# Designing a minibinder against a DUF2190 family protein

The target was a DUF2190 family protein.

Target sequence: MANTFKLKTKPSLTTSLAAYYTVPSSTTAVVLGISLANITSGSVTADVLVVSDTSDTETNANTYLGKGLPIPAGGTLEIMQGNKLVLQTTDAIQAKASATSSVDLLISVMEIT

Starting binder sequence: LADQLRRQGFSDDKMIEIARDLYEYLAPGSPEARRKLEALERARGKSDEEFDDAFNDFMDEIQ

This is the structural model for those sequences.
Amino acid sequence: MANTFKLKTKPSLTTSLAAYYTVPSSTTAVVLGISLANITSGSVTADVLVVSDTSDTETNANTYLGKGLPIPAGGTLEIMQGNKLVLQTTDAIQAKASATSSVDLLISVMEIT
Amino acid sequence: LADQLRRQGFSDDKMIEIARDLYEYLAPGSPEARRKLEALERARGKSDEEFDDAFNDFMDEIQ
């Protein structure tokens, strides 16, 4: 019965949405932060989507935390903005960038088992 | 937030454990966060509304 803090990293997002964190079985996750860093000298954008694929009693639609988020050259964007998300087993965070080799993703979570 | 955790069956004691771990990880030494954590601990066994309000107040502080 432990709370485990994890950092998920994904360098170099692609231009297609893909899941970079999926909540493990028998786990509740509290998302503490999502960071997007533009590692290029040009402006790019990024999308972050919450995929709700939970077996709980609620039915949710997939929802963007941000779409077309502008990230200036060399800039970093923290998109949680003080919000805490609670995710359940199989829920996921997906992301993409407007260009390959441009945006690094960090996700900070606390997993409760 | 508190409401979602409660629906997962977490007791007041488990939610306090979560809050204590978050304090140590995100805001160690913060006097205001410590104060709100202590208020949450004092809300143990009170109404769900009082406890959940204290939990959410703490969570807002540690961001």

All structures and effects on binding described here were a prediction model's estimates, presumably reasonable but never measured.

## The binder's N-terminal region and second helix

Design 1 introduced L1M and was predicted to stabilize the complex. The starting binder could not be placed reliably on the target, whereas the new N-terminal methionine lay against target V30, K84 and V86. Its flexible, unbranched side chain may have fitted this largely aliphatic patch better than leucine. This design became the template for further substitutions.

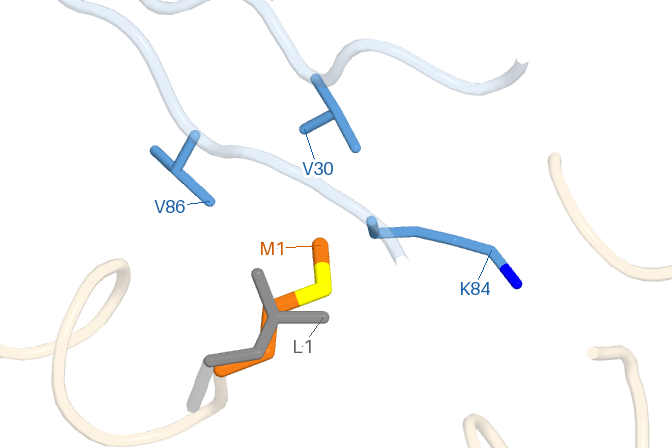
L1M beside target V30, K84 and V86, with the old side chain in gray, the new one in orange and target residues in blue. Each close-up shows one of several predicted models, with close polar atoms joined by dashes; a bond that most other predictions lack is treated as absent in the text.

Design 2 combined M1R with Q8S, and the pair was predicted to be destabilizing. Binder M1 had covered target V30, K84 and V86, and Q8 in the first helix had rested against target Q88; now the binding position was uncertain. A charged arginine probably suited the valines poorly, although serine could have contributed. The template was kept.

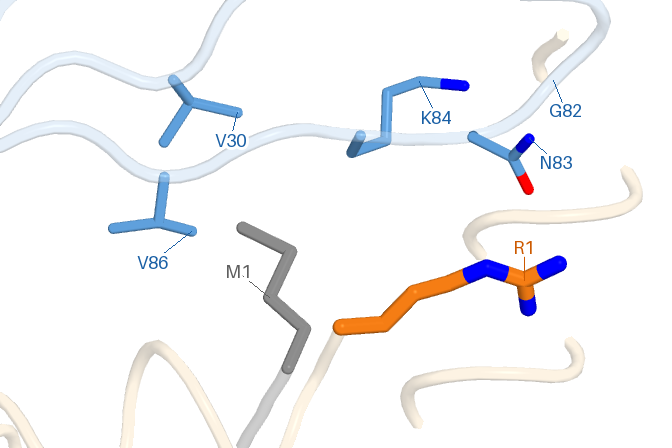
M1R near target V30, G82, N83, K84 and V86.

In design 3, L5I and L22Q were predicted to destabilize the complex greatly. Binder L5 had only grazed target T28 and I112, but L22 in the second helix had sat against target F5, L32 and M110. A polar amide on that hydrophobic strand surface was the likelier reason that no reliable arrangement emerged, though the effects were not separated. The design was discarded.

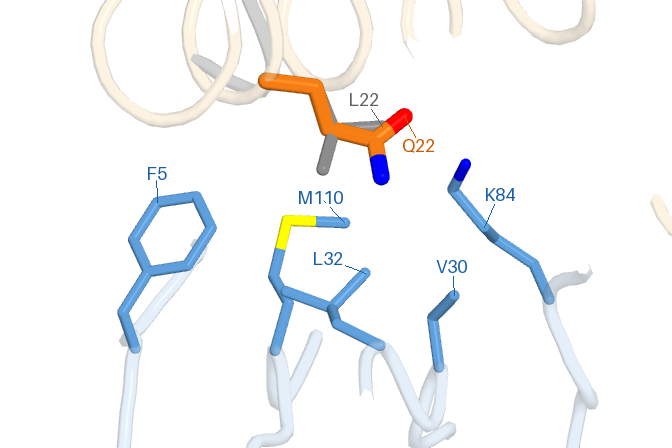
L22Q laid onto the template's pose, with target F5, V30, L32, K84 and M110.

Design 4, Q8A, left predicted stability about the same. Glutamine had leaned on target Q88, while alanine only brushed target T28 and Q88, suggesting that the longer side chain added little. The template retained Q8.

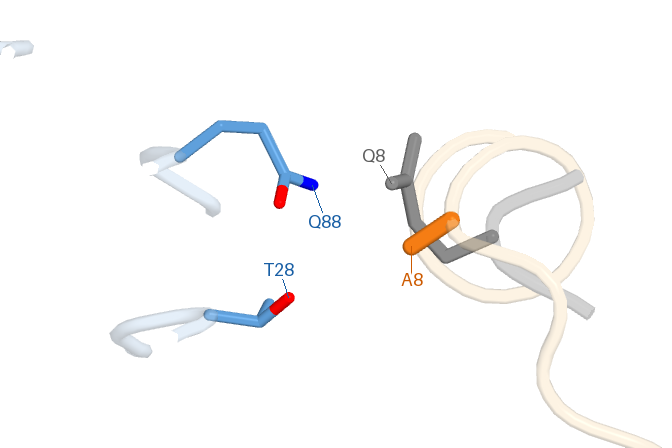
Q8A beside target T28 and Q88.

Design 5 paired K14R with S30D and was predicted to stabilize the complex. In the second helix, binder K14 had touched target M1 and hydrogen-bonded to target N3. Arginine kept both interactions and added hydrogen bonds to the backbone of target A2 and T113, although binder F10 lost contact with target M1, and binder I18 with target M110. Binder position 30, in a loop, made no lasting contact in either form. Arginine's extra hydrogen-bond donors were thus the probable, but unproven, source of the gain. Both substitutions entered the template.

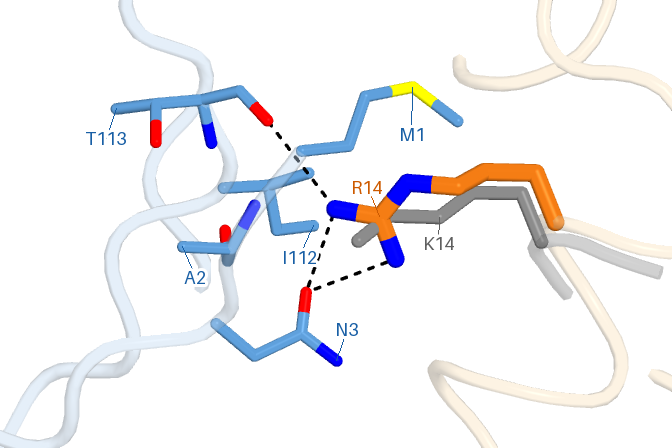
K14R with target M1, A2, N3, I112 and T113.

With D21F, design 6 was predicted to be far less stable in complex. Binder D21, also in the second helix, had hydrogen-bonded to target N3 and lain against target N3 and F5. Phenylalanine could not supply that bond and may have crowded the site, which would explain why the binder no longer had a well-defined position. D21 stayed.

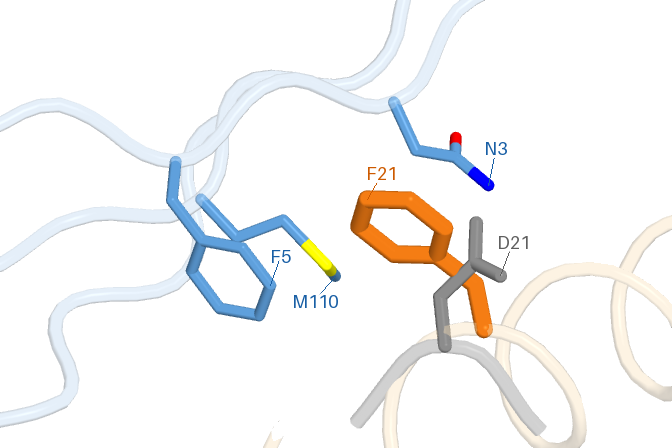
D21F near target N3, F5 and M110.

## The binder's C-terminal loop and first helix

Design 7 carried I62Q, which was predicted to destabilize the complex. Isoleucine in the binder's C-terminal loop had rested on target K84. Glutamine preserved that contact, and both it and binder M59 formed backbone hydrogen bonds to K84. Elsewhere, binder F10 regained target M1, while binder M1 lost target V30. These mixed changes did not clearly explain the decline, and the template was unchanged.

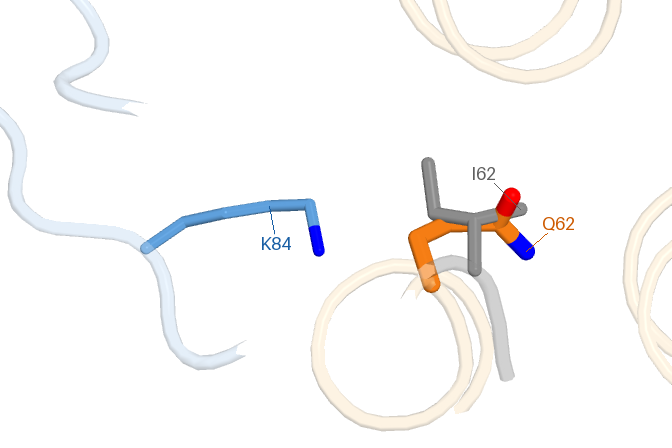
I62Q beside target K84.

Q4F and L26Q, made together in design 8, were predicted to be strongly destabilizing. Binder Q4 had lain against target V86, and binder L26 had lightly touched target L32 and K84. The variant could not be positioned with confidence. Either the bulkier ring or the added polarity near L32 might have been responsible, and neither substitution was kept.

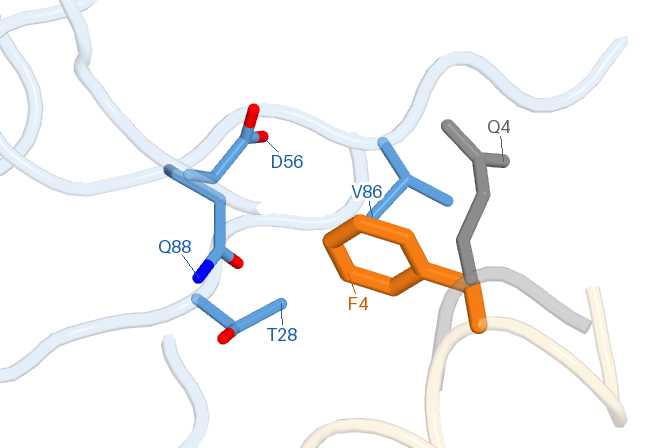
Q4F with target T28, D56, V86 and Q88.

Design 9, L5M, brought a large predicted destabilization. Leucine had skimmed target T28 and I112; methionine skimmed only I112, and binder M1 lost its contact with target V30. Such small changes hardly accounted for the size of the effect. The template kept its leucine.

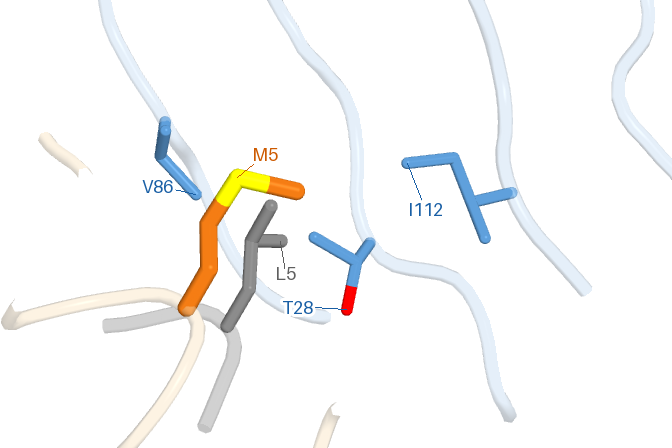
L5M near target T28, V86 and I112.

In design 10, I62V was predicted to stabilize the complex. Isoleucine's packing against target K84 gave way to a backbone hydrogen bond, binder M59 formed another to K84, and binder M1 lost target V30. The same bonds had appeared with I62Q, so they alone could not explain the gain. Perhaps a small hydrophobic side chain suited this loop better than a larger or polar one. V62 joined the template.

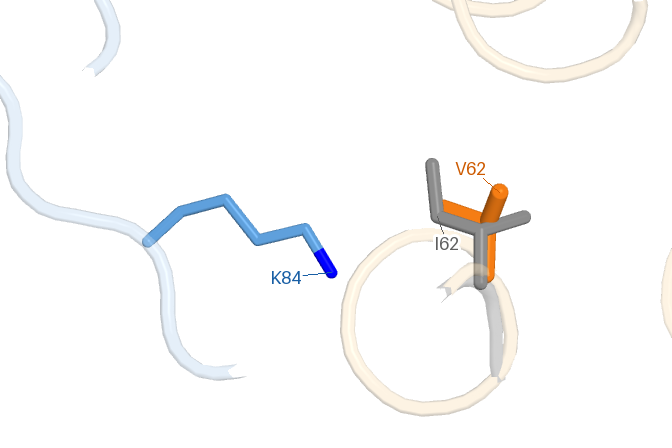
I62V beside target K84.

Design 11 combined L5I with F10I, and the prediction was a more stable complex. Binder position 5 exchanged glancing contacts with target T28 and I112 for packing against target V86. Binder I10 rested on target I112, as phenylalanine had, and binder I18 regained target M110. The two isoleucines may have seated the helices better on these hydrophobic strand residues, though neither could be credited alone. The result also pointed further to L22Q as the problem in design 3. Both substitutions were carried forward.

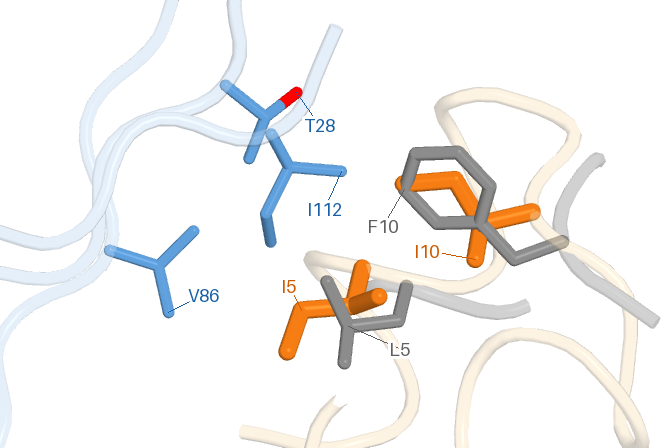
L5I and F10I with target T28, V86 and I112.

## The target's termini and polar rim

Design 12, R14Q, was predicted to destabilize the complex severely. Glutamine still touched target M1 but lost the hydrogen bonds to target N3 and the backbone of A2 and T113, presumably because it was shorter and had fewer donors. A new hydrogen bond from binder Q8 to target Q88 and a contact between binder I18 and target M1 did not compensate. R14 was retained.

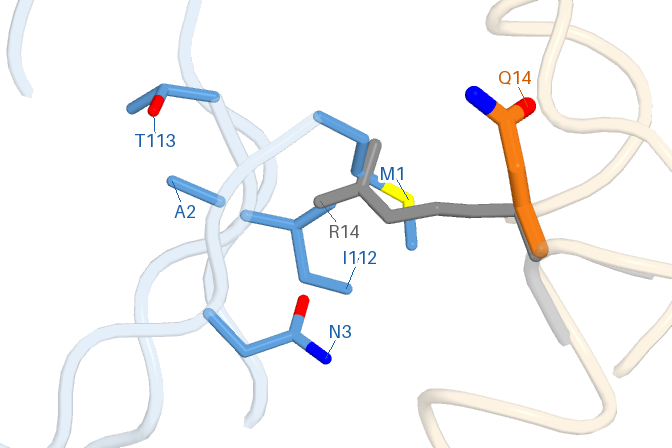
R14Q with target M1, A2, N3, I112 and T113.

R7K and E17T, in design 13, made little difference to predicted stability. Binder R7 had brushed target D56 and T57, and lysine brushed target E58 instead. Binder position 17 only just reached target N3 with either side chain. These contacts were probably too marginal to matter much, and the template stood.

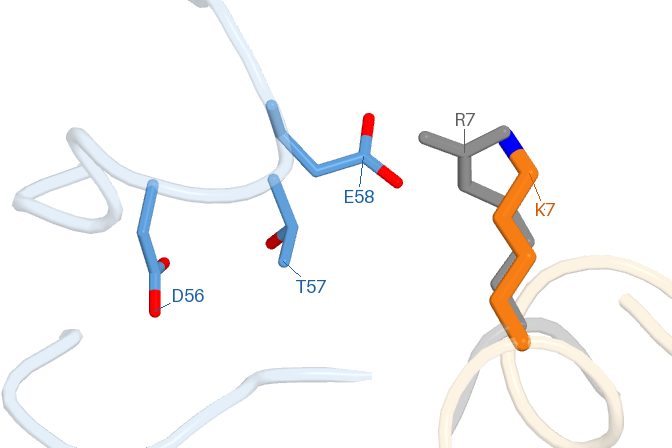
R7K near target D56, T57 and E58.

Design 14 made Q8A in the updated template and was predicted to be essentially neutral. As before, packing against target Q88 shrank to faint contacts with target T28 and Q88. The intervening substitutions had apparently made this site no more sensitive, and alanine was not adopted.

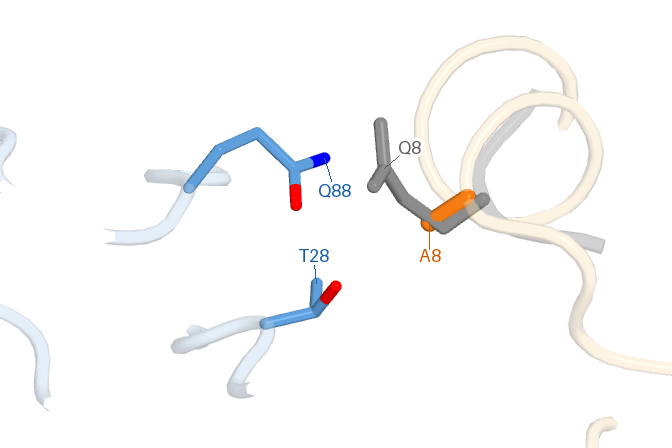
Q8A with target T28 and Q88.

Design 15 joined Q8A to E32V and was predicted neither to stabilize nor to destabilize the complex appreciably. Alanine again only grazed target T28 and Q88. Binder position 32, in the third helix, had no persistent target contact as glutamate or valine, consistent with the lack of effect. Neither substitution was carried forward.

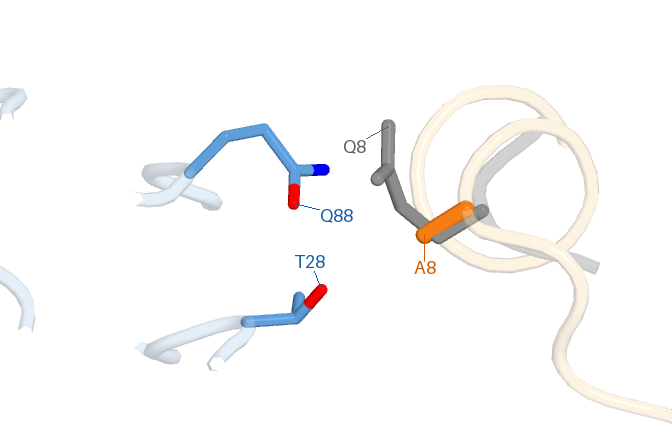
Q8A near target T28 and Q88.

## The binder's second and fourth helices

For design 16, L26Y, a large destabilization was predicted. Leucine had made only slight contact with target L32 and K84, whereas tyrosine packed against L32 and hydrogen-bonded to its backbone. These added contacts did not explain the loss; accommodating the large ring may have strained the surrounding fit. The template kept L26.

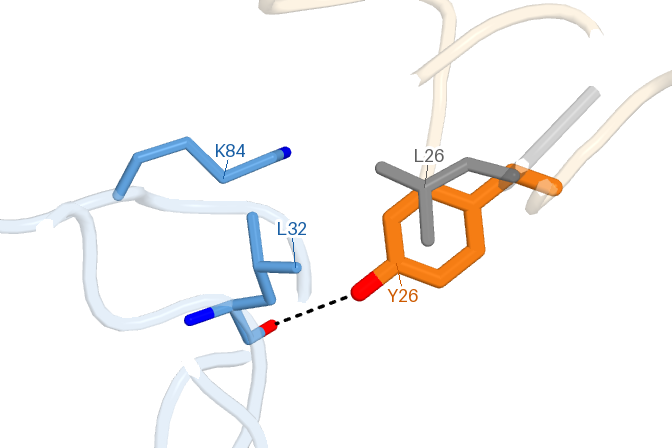
L26Y beside target L32 and K84.

Design 17 contained Q8M and Y25A, which together were predicted to destabilize the complex greatly. Binder Q8 had met target Q88, and binder Y25 had covered target F5 and L32; afterward, no dependable binding arrangement was found. Since position 8 had tolerated alanine, removing the aromatic ring from the hydrophobic patch was the likelier cause, although Q8M was never tested alone. The design was set aside.

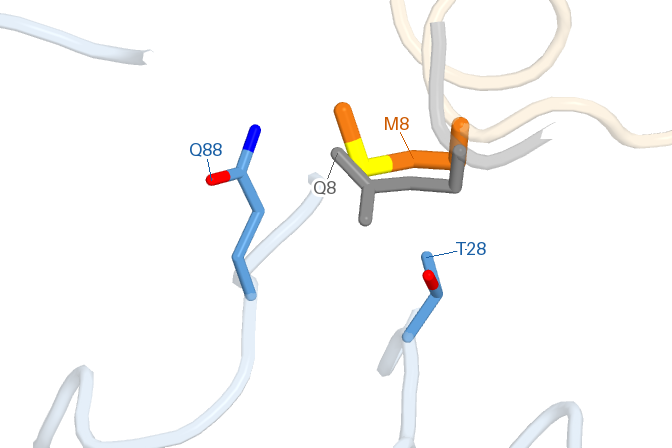
Q8M with target T28 and Q88.

In design 18, D60N was predicted to stabilize the complex. Neither aspartate nor asparagine at this position in the binder's fourth helix made sustained contact with the target, so the contacts offered no explanation. Removing a negative charge may have eased repulsion within this acidic stretch of the binder. N60 entered the template.

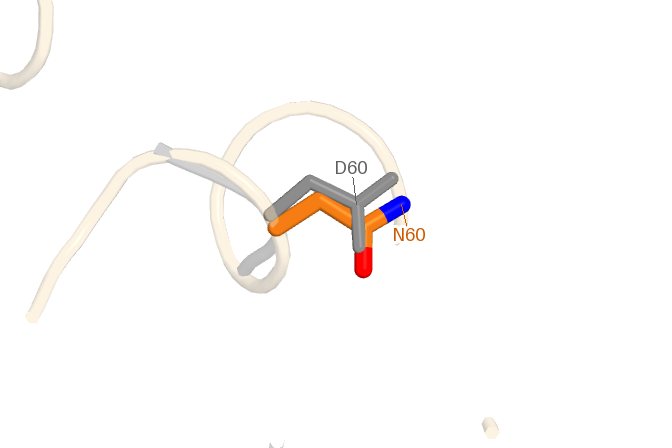
D60N, with no target residue close enough to be drawn.

## The whole interface

Design 18 was the best overall, with a complex predicted to be far more stable than that of the starting binder and a confidently modelled interface. It carried L1M, L5I, F10I, K14R, S30D, D60N and I62V.

Final binder sequence: MADQIRRQGISDDRMIEIARDLYEYLAPGDPEARRKLEALERARGKSDEEFDDAFNDFMNEVQ

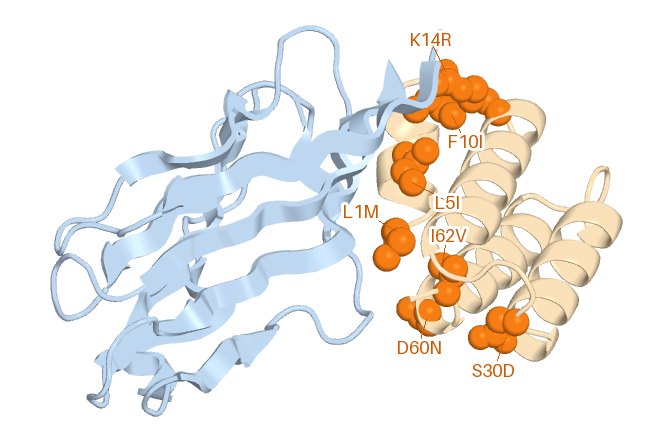
The final complex, with the target in pale blue, the binder in pale orange and side chains that differ from the start as orange spheres.

The predictions favored a binder whose second helix covered the target's hydrophobic strand residues F5, L32, M110 and I112 with nonpolar or aromatic side chains, here I18, L22 and Y25. Beside this patch they favored hydrogen-bonding groups: binder D21 for target N3, and the long binder R14 for target N3 and the backbone at both target termini.

Around target K84 and V86, the favored binder residues were methionine at position 1 and a compact valine at 62, along with isoleucine at 5 when paired with isoleucine at 10. Binder M59 and V62 held target K84 through backbone hydrogen bonds, and binder Q4 engaged target V86 and Q88. Binder positions 7, 8, 17 and 32 tolerated some change, even though R7 formed a salt bridge with target E58 in the final model. Away from the contact surface, a neutral amide was preferred to an acid at binder position 60.

The predictions argued against glutamine at binder positions 14 and 62, methionine at 5, and aromatic rings at 21 and 26. Less directly, because the evidence came from paired substitutions, they also disfavored a charge at position 1, a polar residue at 22, loss of the ring at 25, and Q4F combined with L26Q.